Student: The target is cobalamin adenosyltransferase from Actinomycetota: MDGLIAGHDIGTDLALQIVAAARREAERQGHLVSIVVADRAGNPVASARMDGSALGAYVIAVDKAYSSALWNCRTGEMAEVSLPGNGDWGFDKTIGGRMIVFAGGVSVRKDGVQIGALGISGALSEEDEAVCVAALATLGLEG

The starting minibinder is: MDEEFLERMEKLEEKAKKMSLEELKELGQKNNKEMDRLFEIAIKENLDLRPGYELAYFSELIRKVIKFKAKKEKS

Tutor: All structures and binding effects here are computed estimates, untested by experiment.

Student: What happens with M1R and Y57H in the binder?

Tutor: This candidate is predicted to bind more tightly and becomes the current lead. Binder Tyr57, in helix 3, lay against target Val101 and Phe102; the smaller histidine meets target Phe91 and Phe102 as the pose shifts. It may fit those aromatic rings better, though Arg1, which has no lasting contact, arrives with it.

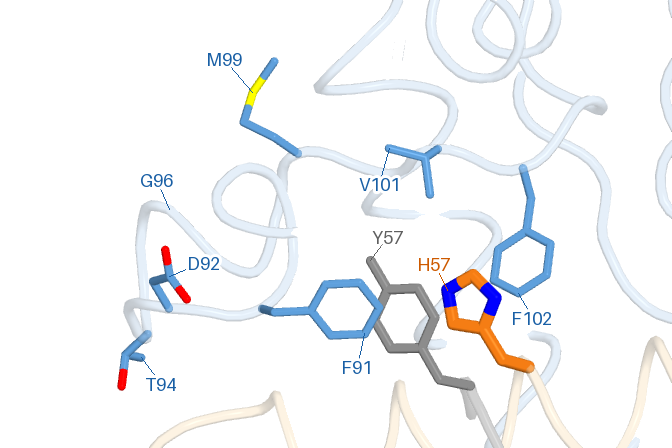
Y57H near target Phe91, Val101 and Phe102, with the old side chain gray, the new one orange and target residues blue. These views use one predicted model apiece and draw its polar contacts as dashes; the description keeps to bonds found in a majority of the models.

Student: What about L6K and E40K?

Tutor: The pair is far inferior by the score. In helix 1, binder Leu6 rested on target Pro84 and Gly85, a contact lysine loses. Lys40, in helix 2, touches target Leu55 more than glutamate did, but the pose moves and binder Glu60 leaves target Phe102. Losing the leucine's nonpolar contact may contribute.

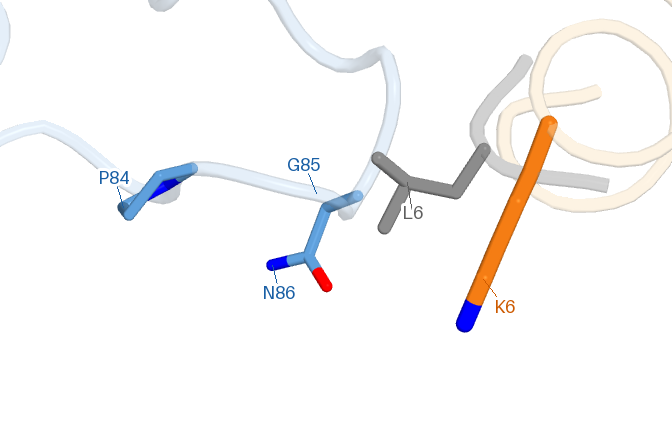
L6K beside target Pro84, Gly85 and Asn86.

Student: And L61V with R63L?

Tutor: Predicted binding is much weaker, with no reliable pose. Binder Arg63 hydrogen-bonded to the backbone of target Ala123, which a leucine side chain cannot do. Binder Leu61 had no regular target contact, but valine is less suited to a helix. Either mutation could be responsible.

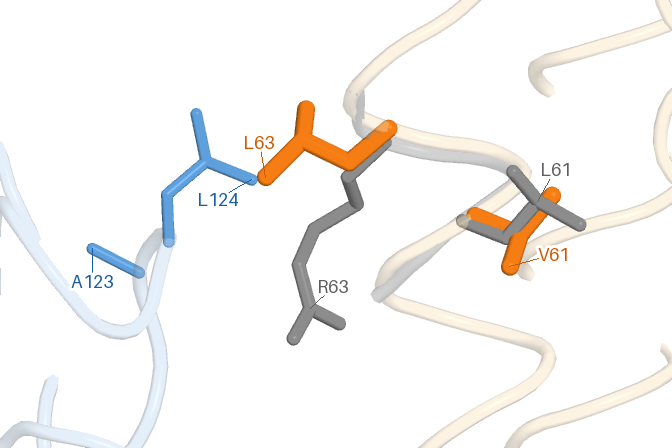
R63L and L61V near target Ala123 and Leu124, overlaid on the earlier pose.

Student: How do E40R and L49I fare?

Tutor: They are far inferior by the score, and the binder's placement is uncertain. Its Glu40 only grazed target Leu55, and its Leu49 grazed target Asp63 and Arg98. Such light contacts don't explain the drop, although both candidates with a positive charge at 40 fare badly.

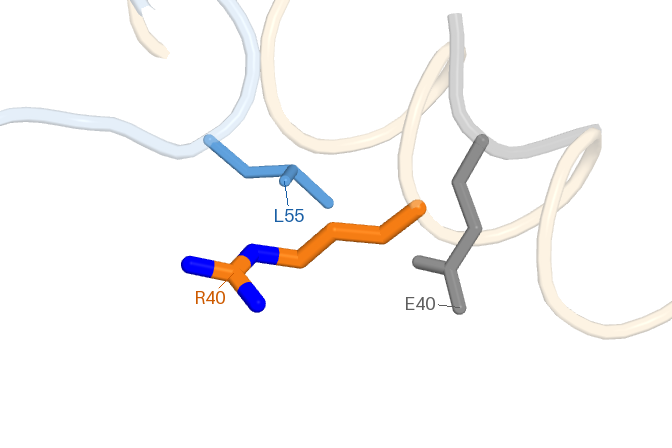
E40R beside target Leu55.

Student: Suppose we take N46Y, L47Q and K67N?

Tutor: That candidate is expected to bind much more weakly and has no dependable pose. Binder loop residues 46 and 47 had no persistent target contact, but Lys67 lay along target Leu124 and formed a salt bridge with target Glu127. Short, neutral asparagine cannot make that bridge, a plausible cause.

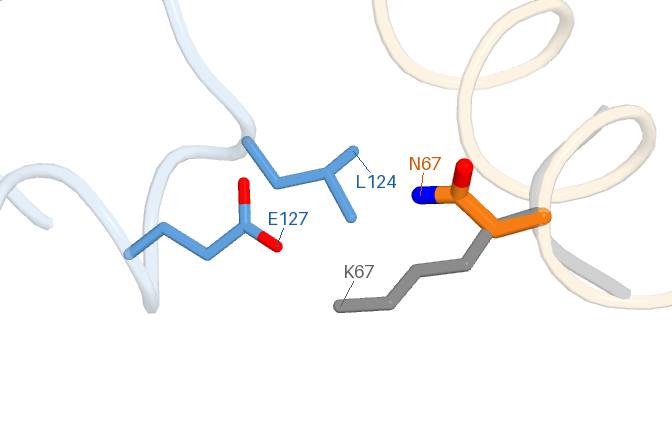
K67N near target Leu124 and Glu127, overlaid on the earlier pose.

Student: What does L49K do together with R63L?

Tutor: The result is superior by the score, so it becomes the current lead. In a shifted pose, binder Lys49 forms a salt bridge with target Asp63, which leucine only brushed. Binder Leu63 trades arginine's backbone hydrogen bond for nonpolar contact with target Ala123 and Leu124. Leucine can evidently be accommodated, so the earlier loss may reflect Val61 or the absence of Lys49.

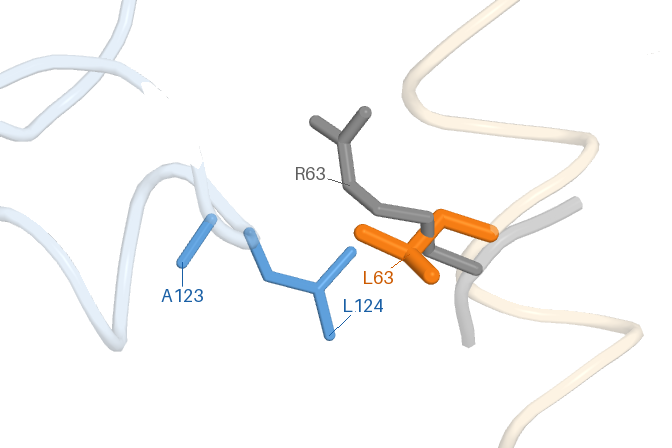
R63L beside target Ala123 and Leu124.

Student: How about F5L, M35F and F39W?

Tutor: Much weaker binding is predicted, without a trustworthy pose. Binder Phe5 contacted target Phe91 and Ile95. In helix 2, binder Met35 and Phe39 both covered target Gly56, with Phe39 also reaching target Val59 and Ile60. Glycine lets side chains approach the target helix closely, so larger rings may crowd it, though shrinking Phe5 could also matter.

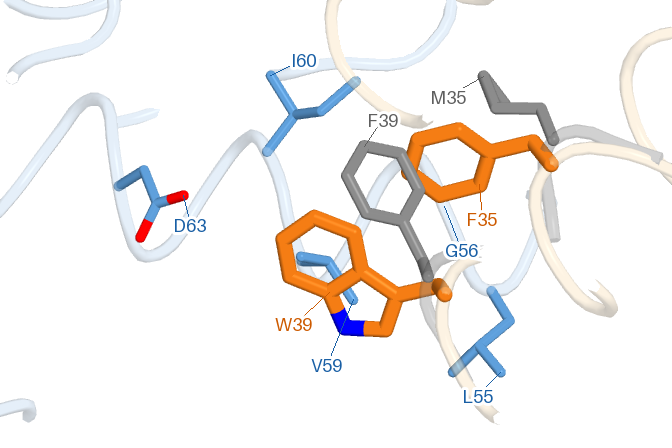
F39W and M35F near target Gly56, Val59 and Ile60, overlaid on the earlier pose.

Student: And L38A, K64R and K74A?

Tutor: These give tighter predicted binding and are carried forward. Binder Arg64 keeps lysine's contact with target Leu124 and adds a salt bridge to target Glu126, perhaps through its longer reach. Positions 38 and 74 make no lasting target contact before or after. The pose shifts, binder Ala56 leaves target Phe102, and binder Lys49 nears the like-charged target Arg98, so the bridge is only a likely contributor.

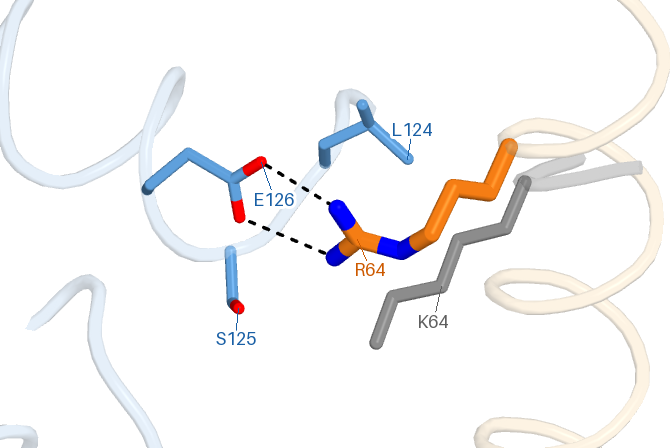
K64R beside target Leu124, Ser125 and Glu126.

Student: What comes of E60T and L63I?

Tutor: By the score this is far inferior, and no pose is convincing. Binder Glu60 lay against target Leu124 and Ser125, hydrogen-bonding to the serine's backbone and side chain despite the nearby negative target Glu126. Threonine is probably too short to do the same. Isoleucine's branching could also disturb the fit binder Leu63 had against target Ala123 and Leu124.

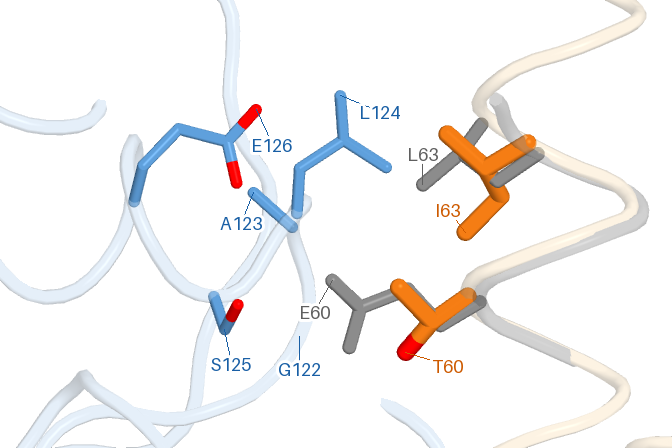
E60T and L63I near target Ala123, Leu124 and Ser125, overlaid on the earlier pose.

Student: What if we combine H57Y and R64N?

Tutor: The candidate is predicted to bind more weakly. Binder Tyr57 adds target Val101 to histidine's contact with target Phe102, and binder Ala56 regains that ring. But Asn64 loses the bridge to target Glu126 and scarcely reaches target Leu124. That loss may outweigh the additions, even with two like-charge approaches gone.

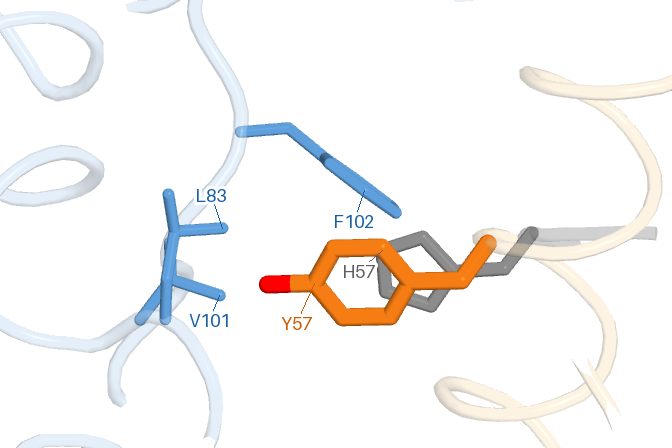
H57Y near target Leu83, Val101 and Phe102.

Student: And D2I, M35L and D36V?

Tutor: They leave the design far inferior by the score, with its position unresolved. Binder Asp2 touched target Trp89, and binder Met35 covered target Gly56. Binder Asp36 sat against target Leu55 and hydrogen-bonded to the Gly56 backbone. Valine cannot accept that bond, which may matter, though the three effects are inseparable.

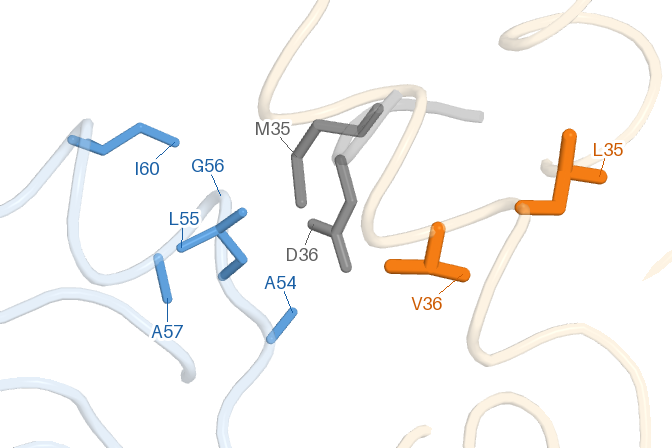
D36V and M35L near target Leu55 and Gly56, overlaid on the earlier pose.

Student: How does the binder take D2H, F39Y and I43A?

Tutor: Its predicted binding is far weaker, and no reliable pose emerges. Tyr39 brings a hydroxyl to where phenylalanine met target Gly56, Val59 and Ile60, while Ala43 removes most of a side chain that touched target Val59. Both could spoil this nonpolar patch. His2 also replaces the aspartate beside target Trp89.

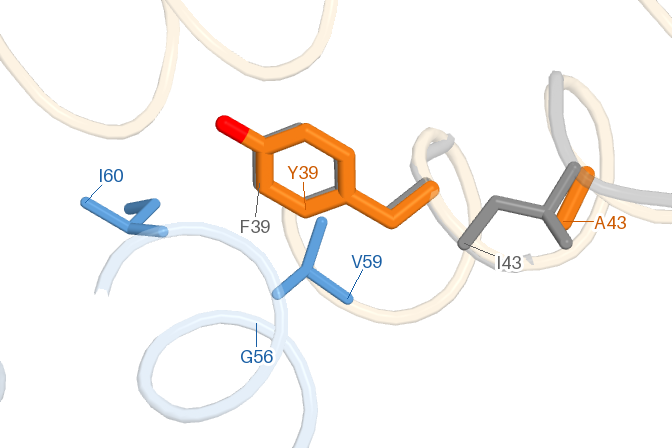
F39Y and I43A near target Gly56, Val59 and Ile60, overlaid on the earlier pose.

Student: What about G28F, N32T and S59R?

Tutor: This set is superior by the score and becomes the current lead. None of the old residues had a stable target contact. Now binder Arg59 reaches from helix 3 to hydrogen-bond with the backbone of target Gly122, Thr32 brushes target Ala54, and Phe28 still makes no regular contact. The new bond is a plausible explanation, though replacing glycine might also steady helix 2.

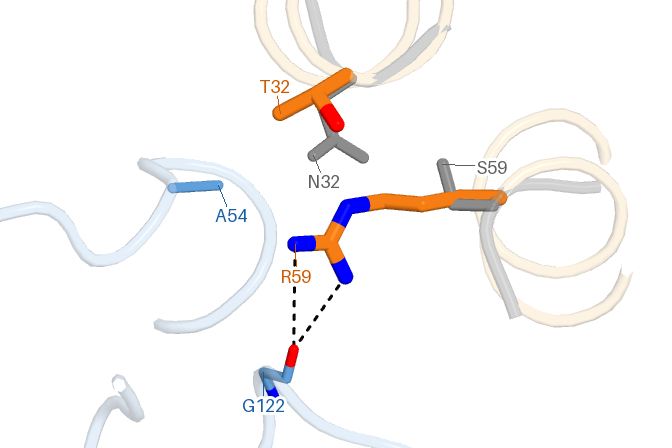
S59R and N32T near target Gly122 and Ala54.

Student: And R1M, S20T and I43L?

Tutor: Predicted binding is about the same, so the current lead stays. Binder positions 1 and 20 have no lasting target contact in either form. Leu43 meets target Val59 as isoleucine did, suggesting that either nonpolar shape serves.

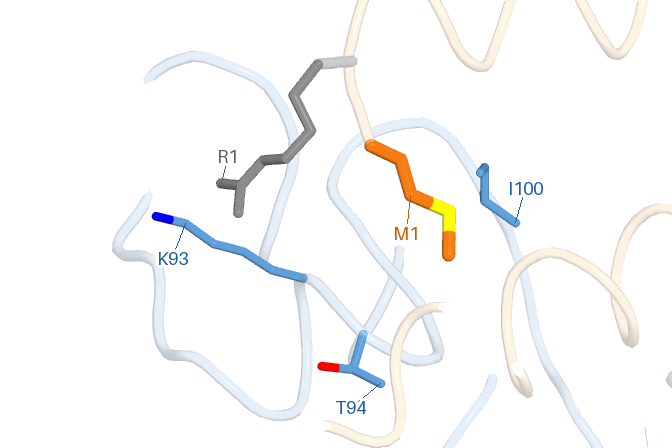
R1M near target Lys93, Thr94 and Ile100, with the old binder overlaid on the new pose.

Student: What follows from R8E, A16V and P51A?

Tutor: The candidate is roughly level by the score and is not kept. Binder positions 8 and 16, in helix 1, remain without steady contacts. Ala51 grazes target Ile95, which proline did not, and binder Arg50 also gains contact there, with no evident net benefit.

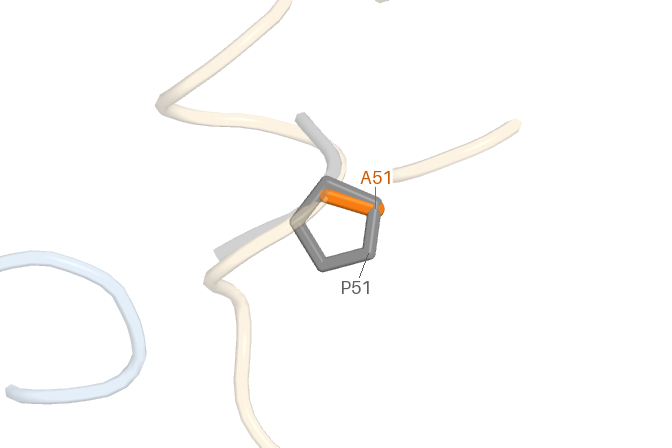
P51A, with no target residue close enough to be drawn.

Student: How do F5Y, M35Y and D48E turn out?

Tutor: The prediction is for much weaker binding, with no credible pose. Binder Phe5 rested on target Trp89 and binder Met35 on target Gly56, while loop residue Asp48 had no regular contact. Tyrosine may be too bulky at 35. Phenylalanine and leucine there also accompany large losses, hinting that methionine's flexibility matters, though each comes with other mutations.

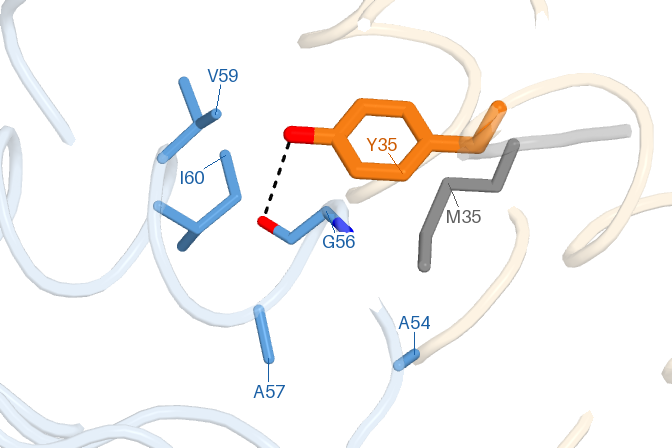
M35Y near target Gly56, Val59 and Ile60.

Student: And D36N, Y53H and E54N?

Tutor: That combination is far inferior by the score and adopts a different pose. Binder Asp36 hydrogen-bonded to the backbone of target Leu55 and Gly56; asparagine merely brushes target Ala54. Binder Tyr53 touched target Ile60, Asp63, Ile100 and Phe102 and hydrogen-bonded to Asp63. Histidine keeps only Ile100, and instead touches target Arg98 and bonds to its backbone. Binder position 54 swaps a faint contact with target Trp89 for one with Ile95. Two anchors appear to be lost together.

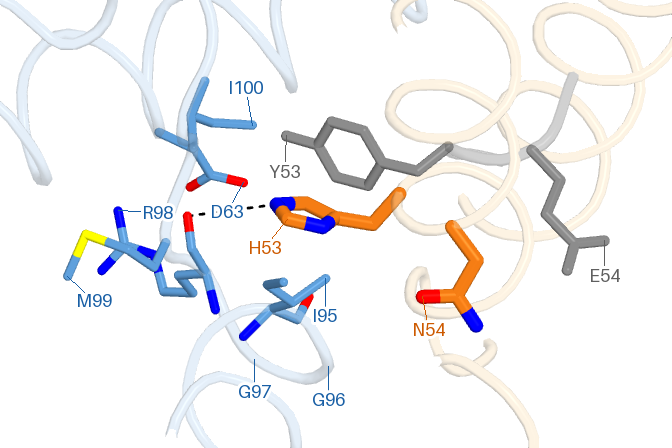
Y53H and E54N near target Asp63, Ile95, Arg98 and Ile100.

Student: What happens with R1M, H57Y and L63R?

Tutor: Binding is predicted to be weaker, so the current lead stands. Binder Met1 gains target Phe91, and Tyr57 adds that ring to histidine's contacts with target Trp89 and Phe102. Binder Arg63 keeps target Leu124, loses Ala123, and bonds to the target Gly122 backbone, while binder Arg59 loses its bond there. The two arginines may compete for one site.

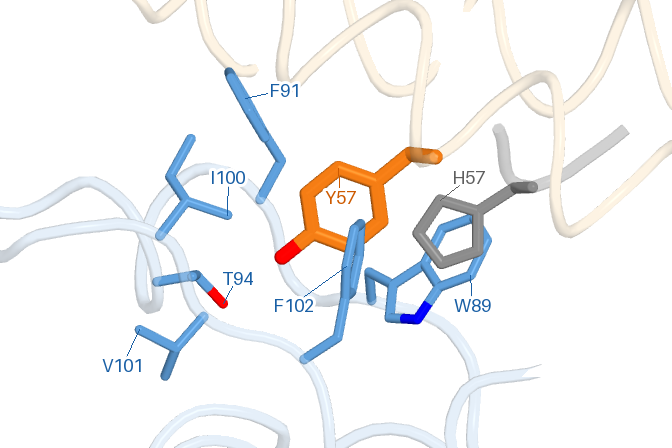
H57Y near target Trp89, Phe91 and Phe102.

Student: Which design is best overall?

Tutor: The one carrying M1R, G28F, N32T, L38A, L49K, Y57H, S59R, R63L, K64R and K74A. It is far superior to the start by the score, with a confidently modelled interface: RDEEFLERMEKLEEKAKKMSLEELKELFQKNTKEMDRAFEIAIKENLDKRPGYELAHFRELILRVIKFKAKKEAS

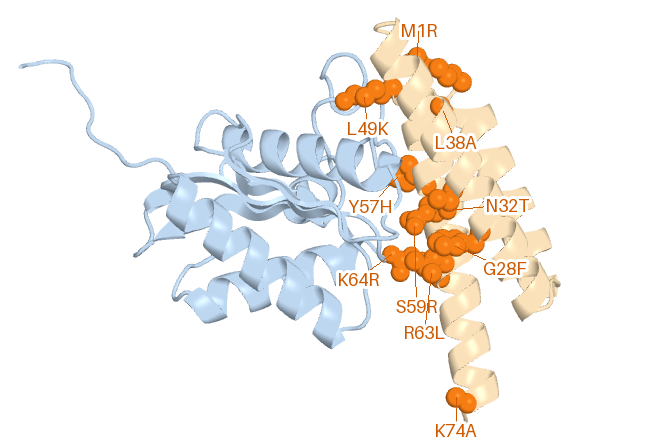
The final complex, with the target pale blue, the binder pale orange and side chains that differ from the start as orange spheres.

Student: What does this target want from a binder?

Tutor: Mutations came in groups, so individual preferences are inferences. On binder helix 2, the predictions favor Met35, Phe39 and isoleucine or leucine at 43 over target Gly56, Val59 and Ile60, with Asp36 bonding to the backbone of target Leu55 and Gly56.

On helix 3, they favor Lys49 and Tyr53 engaging target Asp63, and His57 against target Trp89 and Phe102, with helix 1's Phe5 also on Trp89. Along the target's stretch from Gly122 to Glu127, they favor binder Arg59 and Glu60 for hydrogen bonds, nonpolar Leu63, and long, positive side chains at 64 and 67 for the two glutamates.

They disfavor aromatic rings at binder position 35, larger or more polar rings at 39, positive charge at 40, replacing Asp36 or Tyr53, and shortening the side chains at 60, 64 or 67.